Tuning a nanobody against an eL8-family protein

The target is a ribosomal protein eL8/eL30/eS12/Gadd45 domain-containing protein from Selenomonadaceae. The site is a mostly helical surface with a few adjoining loop residues, and the binder is a 123-residue nanobody.

Target sequence: MNEQKIFNLLGMAQRAGRIASGDFAVTKAVEGKKARLLLVAKDASEETRKRYRQLAAKAKIELFYLGDRELLGHCIGKDFRAVAAVLDAGFANAIAKHCRSDSDTGVD

Starting nanobody: QVQLVESGGGMVQPGGSLRLSCAASGFRLGSHNVHWVRRAPGKGPEWVSTIDGEDDDTYYADSVKGRFTISRDNAKNTLYLQMNSLKPEDTALYYCAKFANGYVPKGDDLDYWGQGTQVTVSS

Structure prediction before any mutation:
Amino acid sequence: MNEQKIFNLLGMAQRAGRIASGDFAVTKAVEGKKARLLLVAKDASEETRKRYRQLAAKAKIELFYLGDRELLGHCIGKDFRAVAAVLDAGFANAIAKHCRSDSDTGVD
Amino acid sequence: QVQLVESGGGMVQPGGSLRLSCAASGFRLGSHNVHWVRRAPGKGPEWVSTIDGEDDDTYYADSVKGRFTISRDNAKNTLYLQMNSLKPEDTALYYCAKFANGYVPKGDDLDYWGQGTQVTVSS
């Protein structure tokens, strides 16, 4: 996993208007079938991680654990963020490719 | 001093083509993410396209996919937007931009914009 590249891609997607972040916005994006990929901070609570695993499984979208809440929030110009959703297929595919690169995606 | 200067706008009929240029100075395009954004009359800014500074991967808004192509010439330090099959709804002031994206090296985290170049698509 190339975290630096992934954070750069997330920042670009945010400036393109293609990121939802935080529990409310991400949940709405998944329910509205706009979310293409979920990213959850590694230091999110076990309850939060379980919630988003279940949400992603129901919606049949990929989920990866990435960085921590400070890094995830910072890369999209926010404070702390436990979760972000990528709303564009192009950005989502690029980010997922780097999440899968040189590592097992079965972290959970 | 970071500067971005757009050119190549003009009037064109529907179905026509234009190529926009953005001359950059004060930084190297080949190491930064650079974007095209447009502002149609009476509307807010709309992201159009991005080129990744590290690997040249490109990204497009759905409204322009298949018609517009972003590219970069590192030797000339110039960004391009090739616009084909132009439609009246493409009428806008087009800007190139280098955005602060929150994940930046220490020092400089500012947005930079050009002055824009006008594209008008009408019969």

Numbering is sequential along each chain and follows no antibody scheme. All structures and outcomes here are computed, and none has been tested experimentally. Each trial mutates the reference, meaning the best design so far, and is compared with it.

Trial 1: what does Asn33Met + Glu54Trp do in CDR1 and CDR2?

Prediction: It is expected to reduce affinity sharply. In the reference, Asn33 hydrogen-bonds to target Asn8 and rests on target Met12, while Glu54 forms a salt bridge with target Lys5. The variant has no reliable pose, perhaps because its hydrophobic replacements give up those polar pairings together.

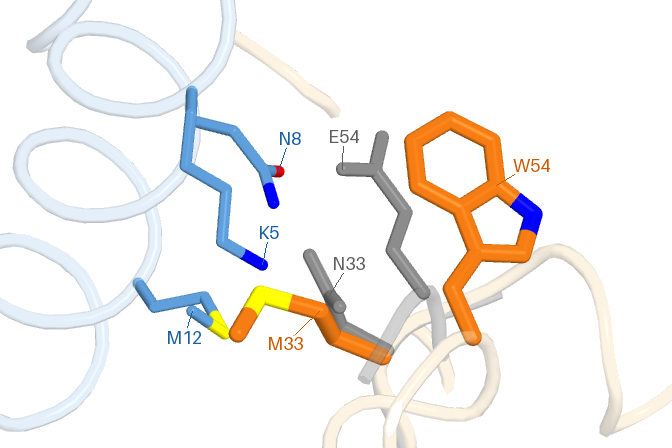
Asn33Met + Glu54Trp on the earlier pose, with old side chains gray, new ones orange and target Lys5, Asn8 and Met12 blue. Dashes in these pictures mark polar contacts in a single prediction; the text counts only contacts that most of the models share.

Trial 2: how does Phe99Tyr + Gly102Asp fare in CDR3?

Prediction: The pair is expected to enhance affinity and becomes the reference. Tyr99 lies against target Arg15, as phenylalanine did. Position 102 trades a backbone hydrogen bond to target His74 for a salt bridge with that same arginine. The charge pairing plausibly helps, though neither mutation is tested alone.

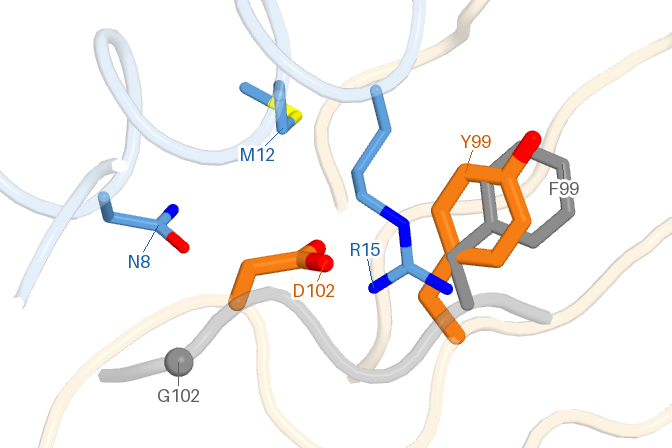
Phe99Tyr + Gly102Asp on the new pose, with target Asn8, Met12 and Arg15.

Trial 3: what about the aromatic pair Glu54Phe + Lys106Tyr?

Prediction: A large reduction in affinity is expected. Glu54 gives up its salt bridge to target Lys5, while Lys106 in CDR3 only grazed target His74. The lost bridge may matter on this reference, but no dependable pose emerges to show it.

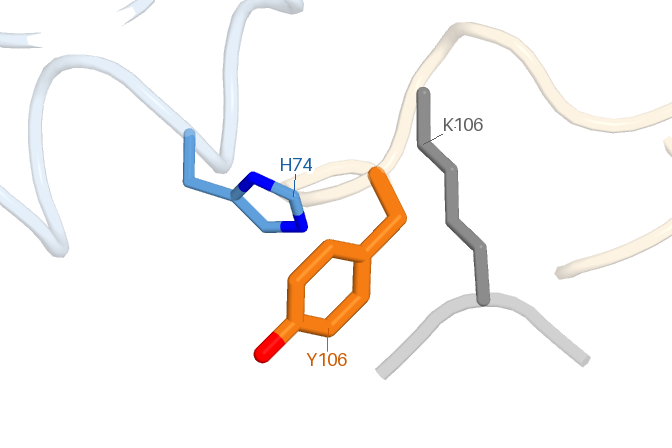
Lys106Tyr on the earlier pose, beside target His74.

Trial 4: what happens with Glu54Phe + Val104Phe + Lys106Tyr?

Prediction: This is also expected to reduce affinity greatly. Val104 in CDR3 has no stable target contact in the reference, and a ring there does not rescue the previous pair. The binder's placement remains uncertain.

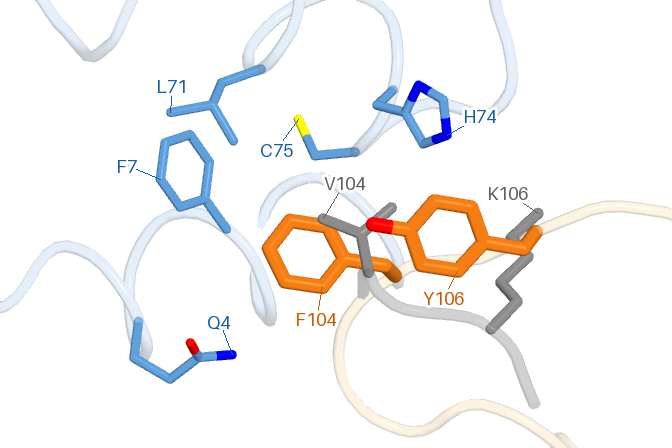
Val104Phe + Lys106Tyr with target Gln4, Phe7, Leu71, His74 and Cys75.

Trial 5: what comes of Asp52Thr + Glu54Ile + Tyr99Ala?

Prediction: Affinity is expected to fall steeply. Asp52 and Glu54 in CDR2 pair with target Lys5, and Tyr99 leans on target Arg15. Removing the charges and the ring probably weakens separate parts of the interface at once, and no convincing pose remains.

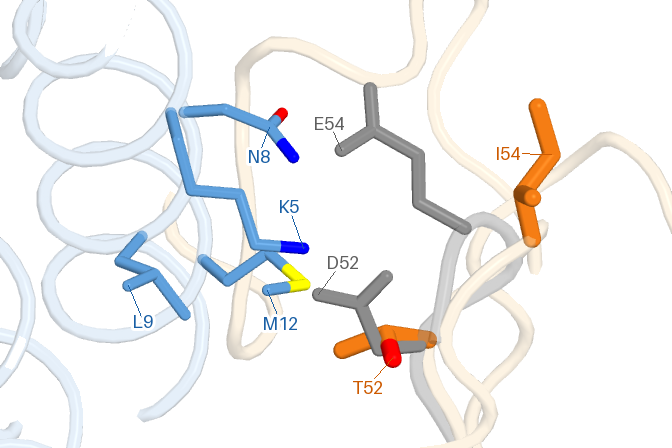
Asp52Thr + Glu54Ile on the earlier pose, with target Lys5, Asn8, Leu9 and Met12.

Trial 6: how does Thr50Tyr + Tyr59Glu + Asp111Ser compare?

Prediction: It is expected to reduce affinity severely, with no trustworthy pose. In CDR2, Thr50 only brushes target Met12, while Tyr59 covers target Gly90, Phe91 and Ala94, a nonpolar patch likely to suit glutamate poorly. CDR3 also gives up Asp111's salt bridge to target Arg15, so the cause cannot be isolated.

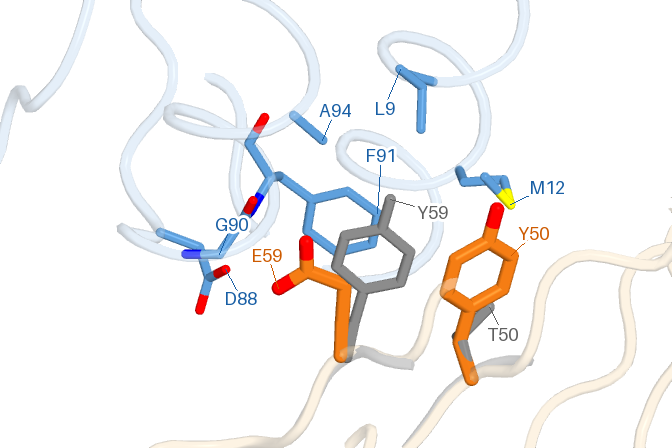
Thr50Tyr + Tyr59Glu on the earlier pose, with target residues including Met12, Gly90, Phe91 and Ala94.

Trial 7: what does Val104Phe + Gly107Lys do in CDR3?

Prediction: The pair is expected to reduce affinity. Phe104 reaches target His74 and Cys75, where valine had no lasting contact, and binder Pro105 now meets target Ile76. Position 107 stays unengaged. These added contacts do not explain the decline.

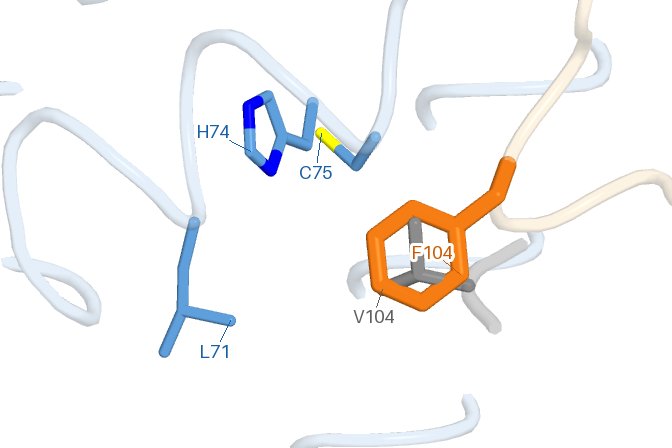
Val104Phe with target Leu71, His74 and Cys75.

Trial 8: what about Glu54Phe + Val104Phe?

Prediction: Much lower affinity is expected. Glu54's bridge to target Lys5 is again removed, and the binder cannot be placed reliably. Binder Lys106 is intact this time, so mutating it is not required for the drop seen in trial 4.

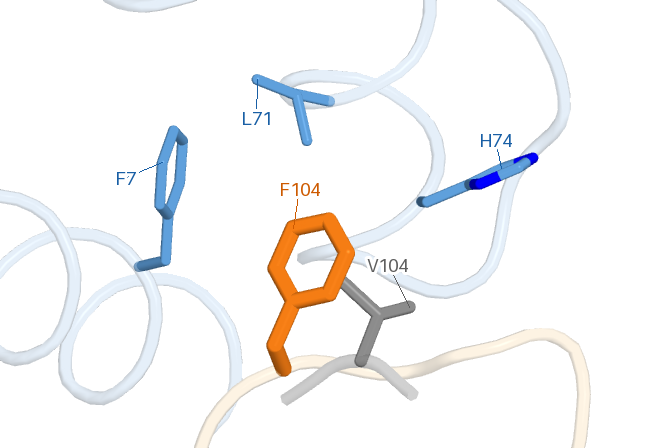
Val104Phe with target Phe7, Leu71 and His74.

Trial 9: how does CDR3 respond to Tyr99Asp + Tyr103Trp?

Prediction: The change is expected to reduce affinity greatly. Asp99 stays against target Arg15 and adds a salt bridge, but binder Asp111 loses its own bridge there. Trp103 contacts target His74, where tyrosine lay against target Phe7 and Cys75, and binder His35 leaves target Met12. The new charge pair apparently cannot offset these losses.

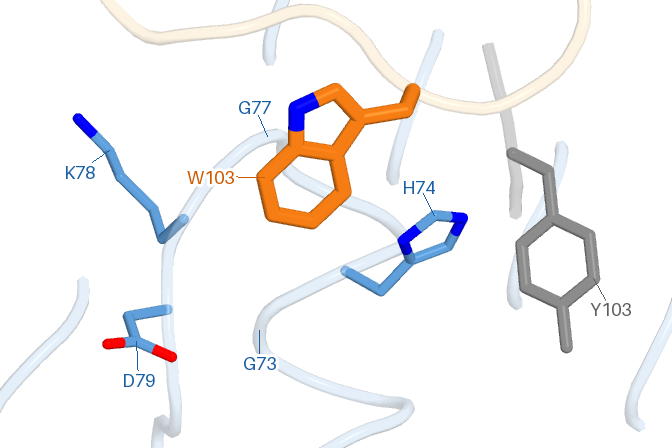
Tyr103Trp on the new pose, with target Gly73, His74, Gly77, Lys78 and Asp79.

Trial 10: what follows from Asp55Leu + Tyr59Asp + Tyr99Leu?

Prediction: A steep loss of affinity is expected, and the pose is unresolved. Asp55 in CDR2 surrenders its salt bridge to target Lys5, and the rings facing target Phe91 and Arg15 disappear. As in trial 6, an acid at binder position 59 may suit its nonpolar surroundings poorly.

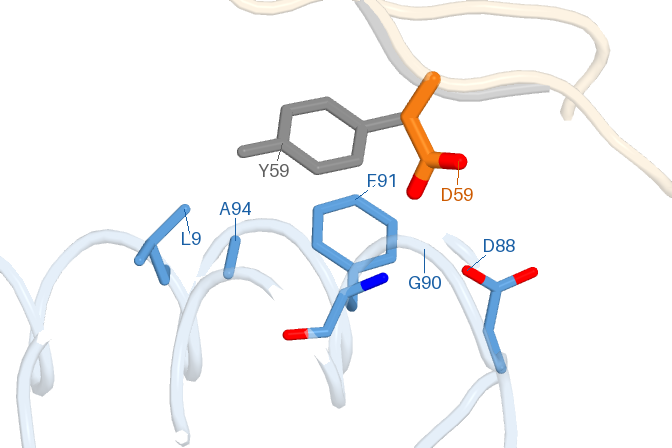
Tyr59Asp on the earlier pose, with target Leu9, Asp88, Gly90, Phe91 and Ala94.

Trial 11: what does Gly53Lys + Asp111Tyr do in CDR2 and CDR3?

Prediction: It is expected to enhance affinity and becomes the reference. Position 53 has no persistent contact before or after, and Tyr111 gives up the bridge to target Arg15 without finding another partner. However, the pose shifts. Binder Asp52 meets target Met12 as binder His35 leaves it, Glu54 hydrogen-bonds to target Asn8, and the Asn101 backbone bonds to target Arg15. The benefit therefore seems indirect.

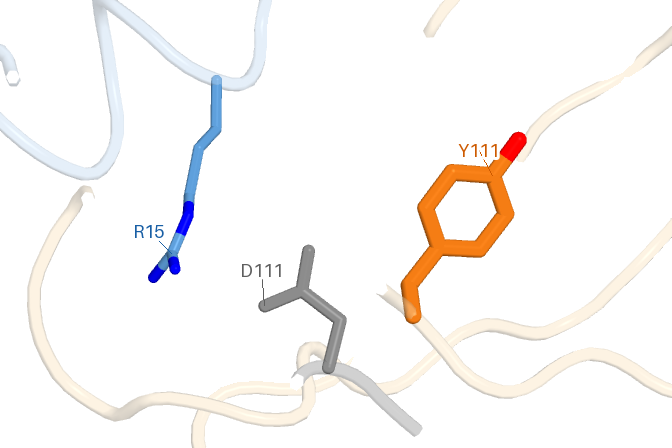
Asp111Tyr with target Arg15.

Trial 12: how does Val104Phe + Lys106Tyr fare?

Prediction: Affinity is expected to stay about the same. In the shifted reference, Val104 already sits against target Gly11, Arg15, Ile76 and Gly77. Phenylalanine adds target Gln14 and Cys75, plus a backbone hydrogen bond to target His74. Position 106 swaps a salt bridge with target Asp79 for contact with that histidine, and binder Tyr103 loses its backbone bond to target Arg15. Gains and losses may cancel.

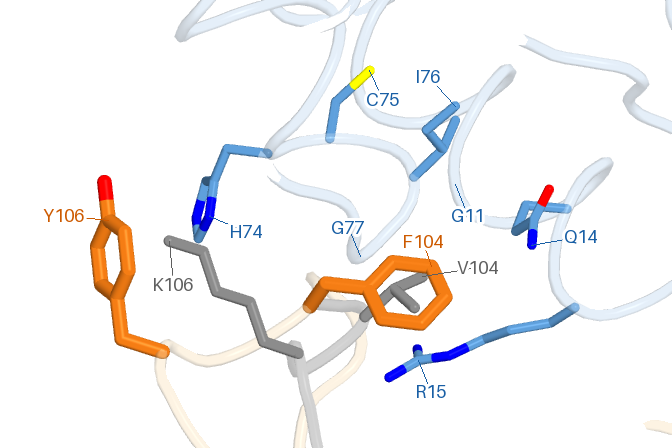
Val104Phe + Lys106Tyr with target residues including Gln14, Arg15, His74 and Cys75.

Trial 13: what about Val104Tyr + Lys106Arg?

Prediction: This pair is expected to reduce affinity. Tyr104 covers the same residues as phenylalanine did, without the backbone bond, and binder Tyr103 gains contact with target Asn8. Arg106 keeps its charge but leaves target Asp79 for target His74. Here the extra packing may not repay the lost salt bridge.

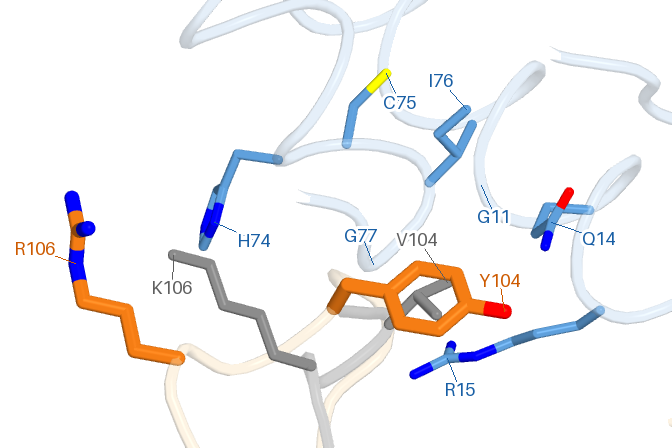
Val104Tyr + Lys106Arg with target residues including Gly11, Arg15, His74 and Ile76.

Trial 14: what comes of Asn33Leu + Tyr103Asn?

Prediction: It is expected to reduce affinity sharply. In the reference, Asn33 touches target Met12, and Tyr103 makes a backbone hydrogen bond to target Arg15. Losing the small amide or the large ring could be responsible, but without a credible pose the cause stays open.

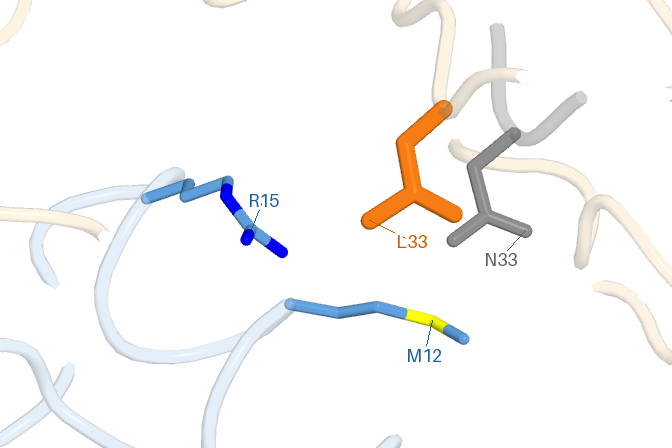
Asn33Leu with target Met12 and Arg15.

Trial 15: what happens with Glu54Phe + Val104Phe + Gly107Lys?

Prediction: The combination is expected to enhance affinity and becomes the reference. The pose shifts, and Phe54 lies along target Gln4, Lys5 and Asn8, replacing glutamate's salt bridge and hydrogen bond. Phe104 leaves valine's site for a largely hydrophobic patch of target Phe7, Leu71, His74 and Cys75. Position 107 still has no steady partner.

Binder Asp52 and Asp55 lose their bridges to target Lys5, and Tyr103 exchanges its backbone bond to target Arg15 for a hydrogen bond to target Gln4. Binder Asn33 bonds to target Asn8, and Thr50 settles against target Met12. Glu54Phe and Val104Phe both appeared in unfavorable combinations earlier, so their value probably depends on the surrounding sequence and the pose it allows.

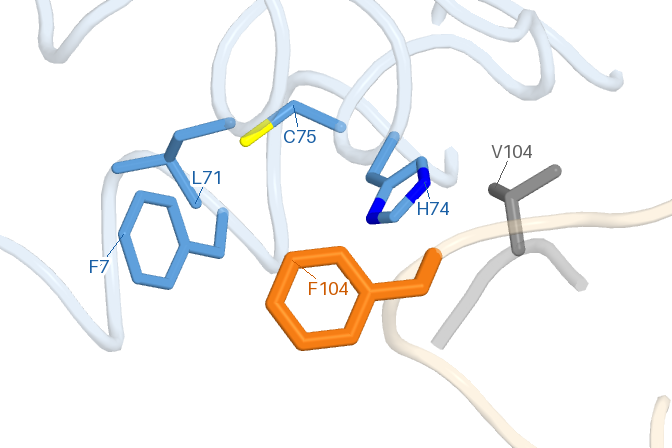
Val104Phe on the new pose, with target Phe7, Leu71, His74 and Cys75.

Trial 16: how does Arg28Thr + Gly30Ser + Lys106Arg compare?

Prediction: It is expected to leave affinity essentially unchanged, so the reference stays. The CDR1 positions 28 and 30 have no lasting contact in either form, and position 106 only skims target Arg15. Binder Asp52 gains a hydrogen bond to target Asn8, to little apparent effect.

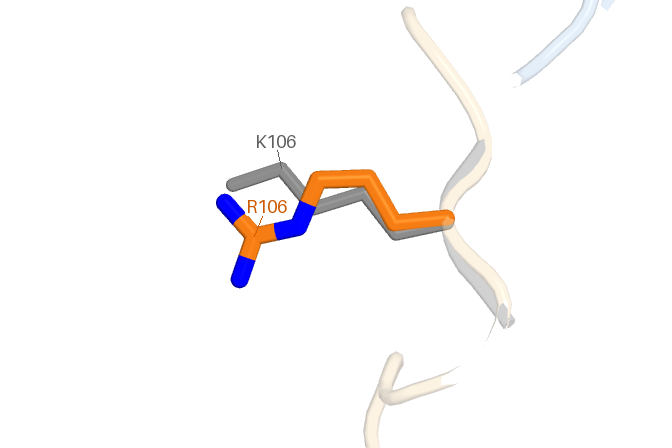
Lys106Arg, with no target residue near enough to draw.

The best design is the one from trial 15, with predicted affinity far above that of the start. It carries Gly53Lys + Glu54Phe + Phe99Tyr + Gly102Asp + Val104Phe + Gly107Lys + Asp111Tyr, and its interface is modelled with confidence.

Final nanobody: QVQLVESGGGMVQPGGSLRLSCAASGFRLGSHNVHWVRRAPGKGPEWVSTIDKFDDDTYYADSVKGRFTISRDNAKNTLYLQMNSLKPEDTALYYCAKYANDYFPKKDDLYYWGQGTQVTVSS

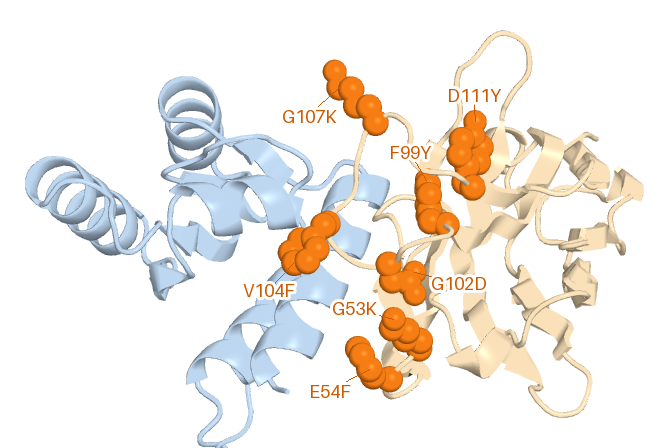
The final complex, with the target pale blue, the binder pale orange and the mutated side chains as orange spheres.

For this target, the predictions favor broad aromatic packing supported by well-placed polar groups. Framework Trp47 covers target Ala16, Arg18 and Phe91, and binder Tyr59 covers target Leu9, Gly90, Phe91 and Ala94. Binder Phe54 and Tyr103 lie against target Gln4 and Asn8, while Phe104 occupies the patch around target Phe7 and Cys75. The small amide of binder Asn33 bonds to target Asn8. Target Arg15 is held by the binder's Tyr99 ring, Pro105, the Asn101 backbone and a salt bridge from Asp109.

The predictions disfavor combinations that put a hydrophobic residue at binder position 33, put an acid at 59, remove the ring at 99 or replace Tyr103, although none of these changes is tested alone. They favor trading the salt bridges to target Lys5 for aromatic packing only in the design that also carries Lys53, Phe104, Lys107 and Tyr111, so a mutation is worth reconsidering once the pose has moved.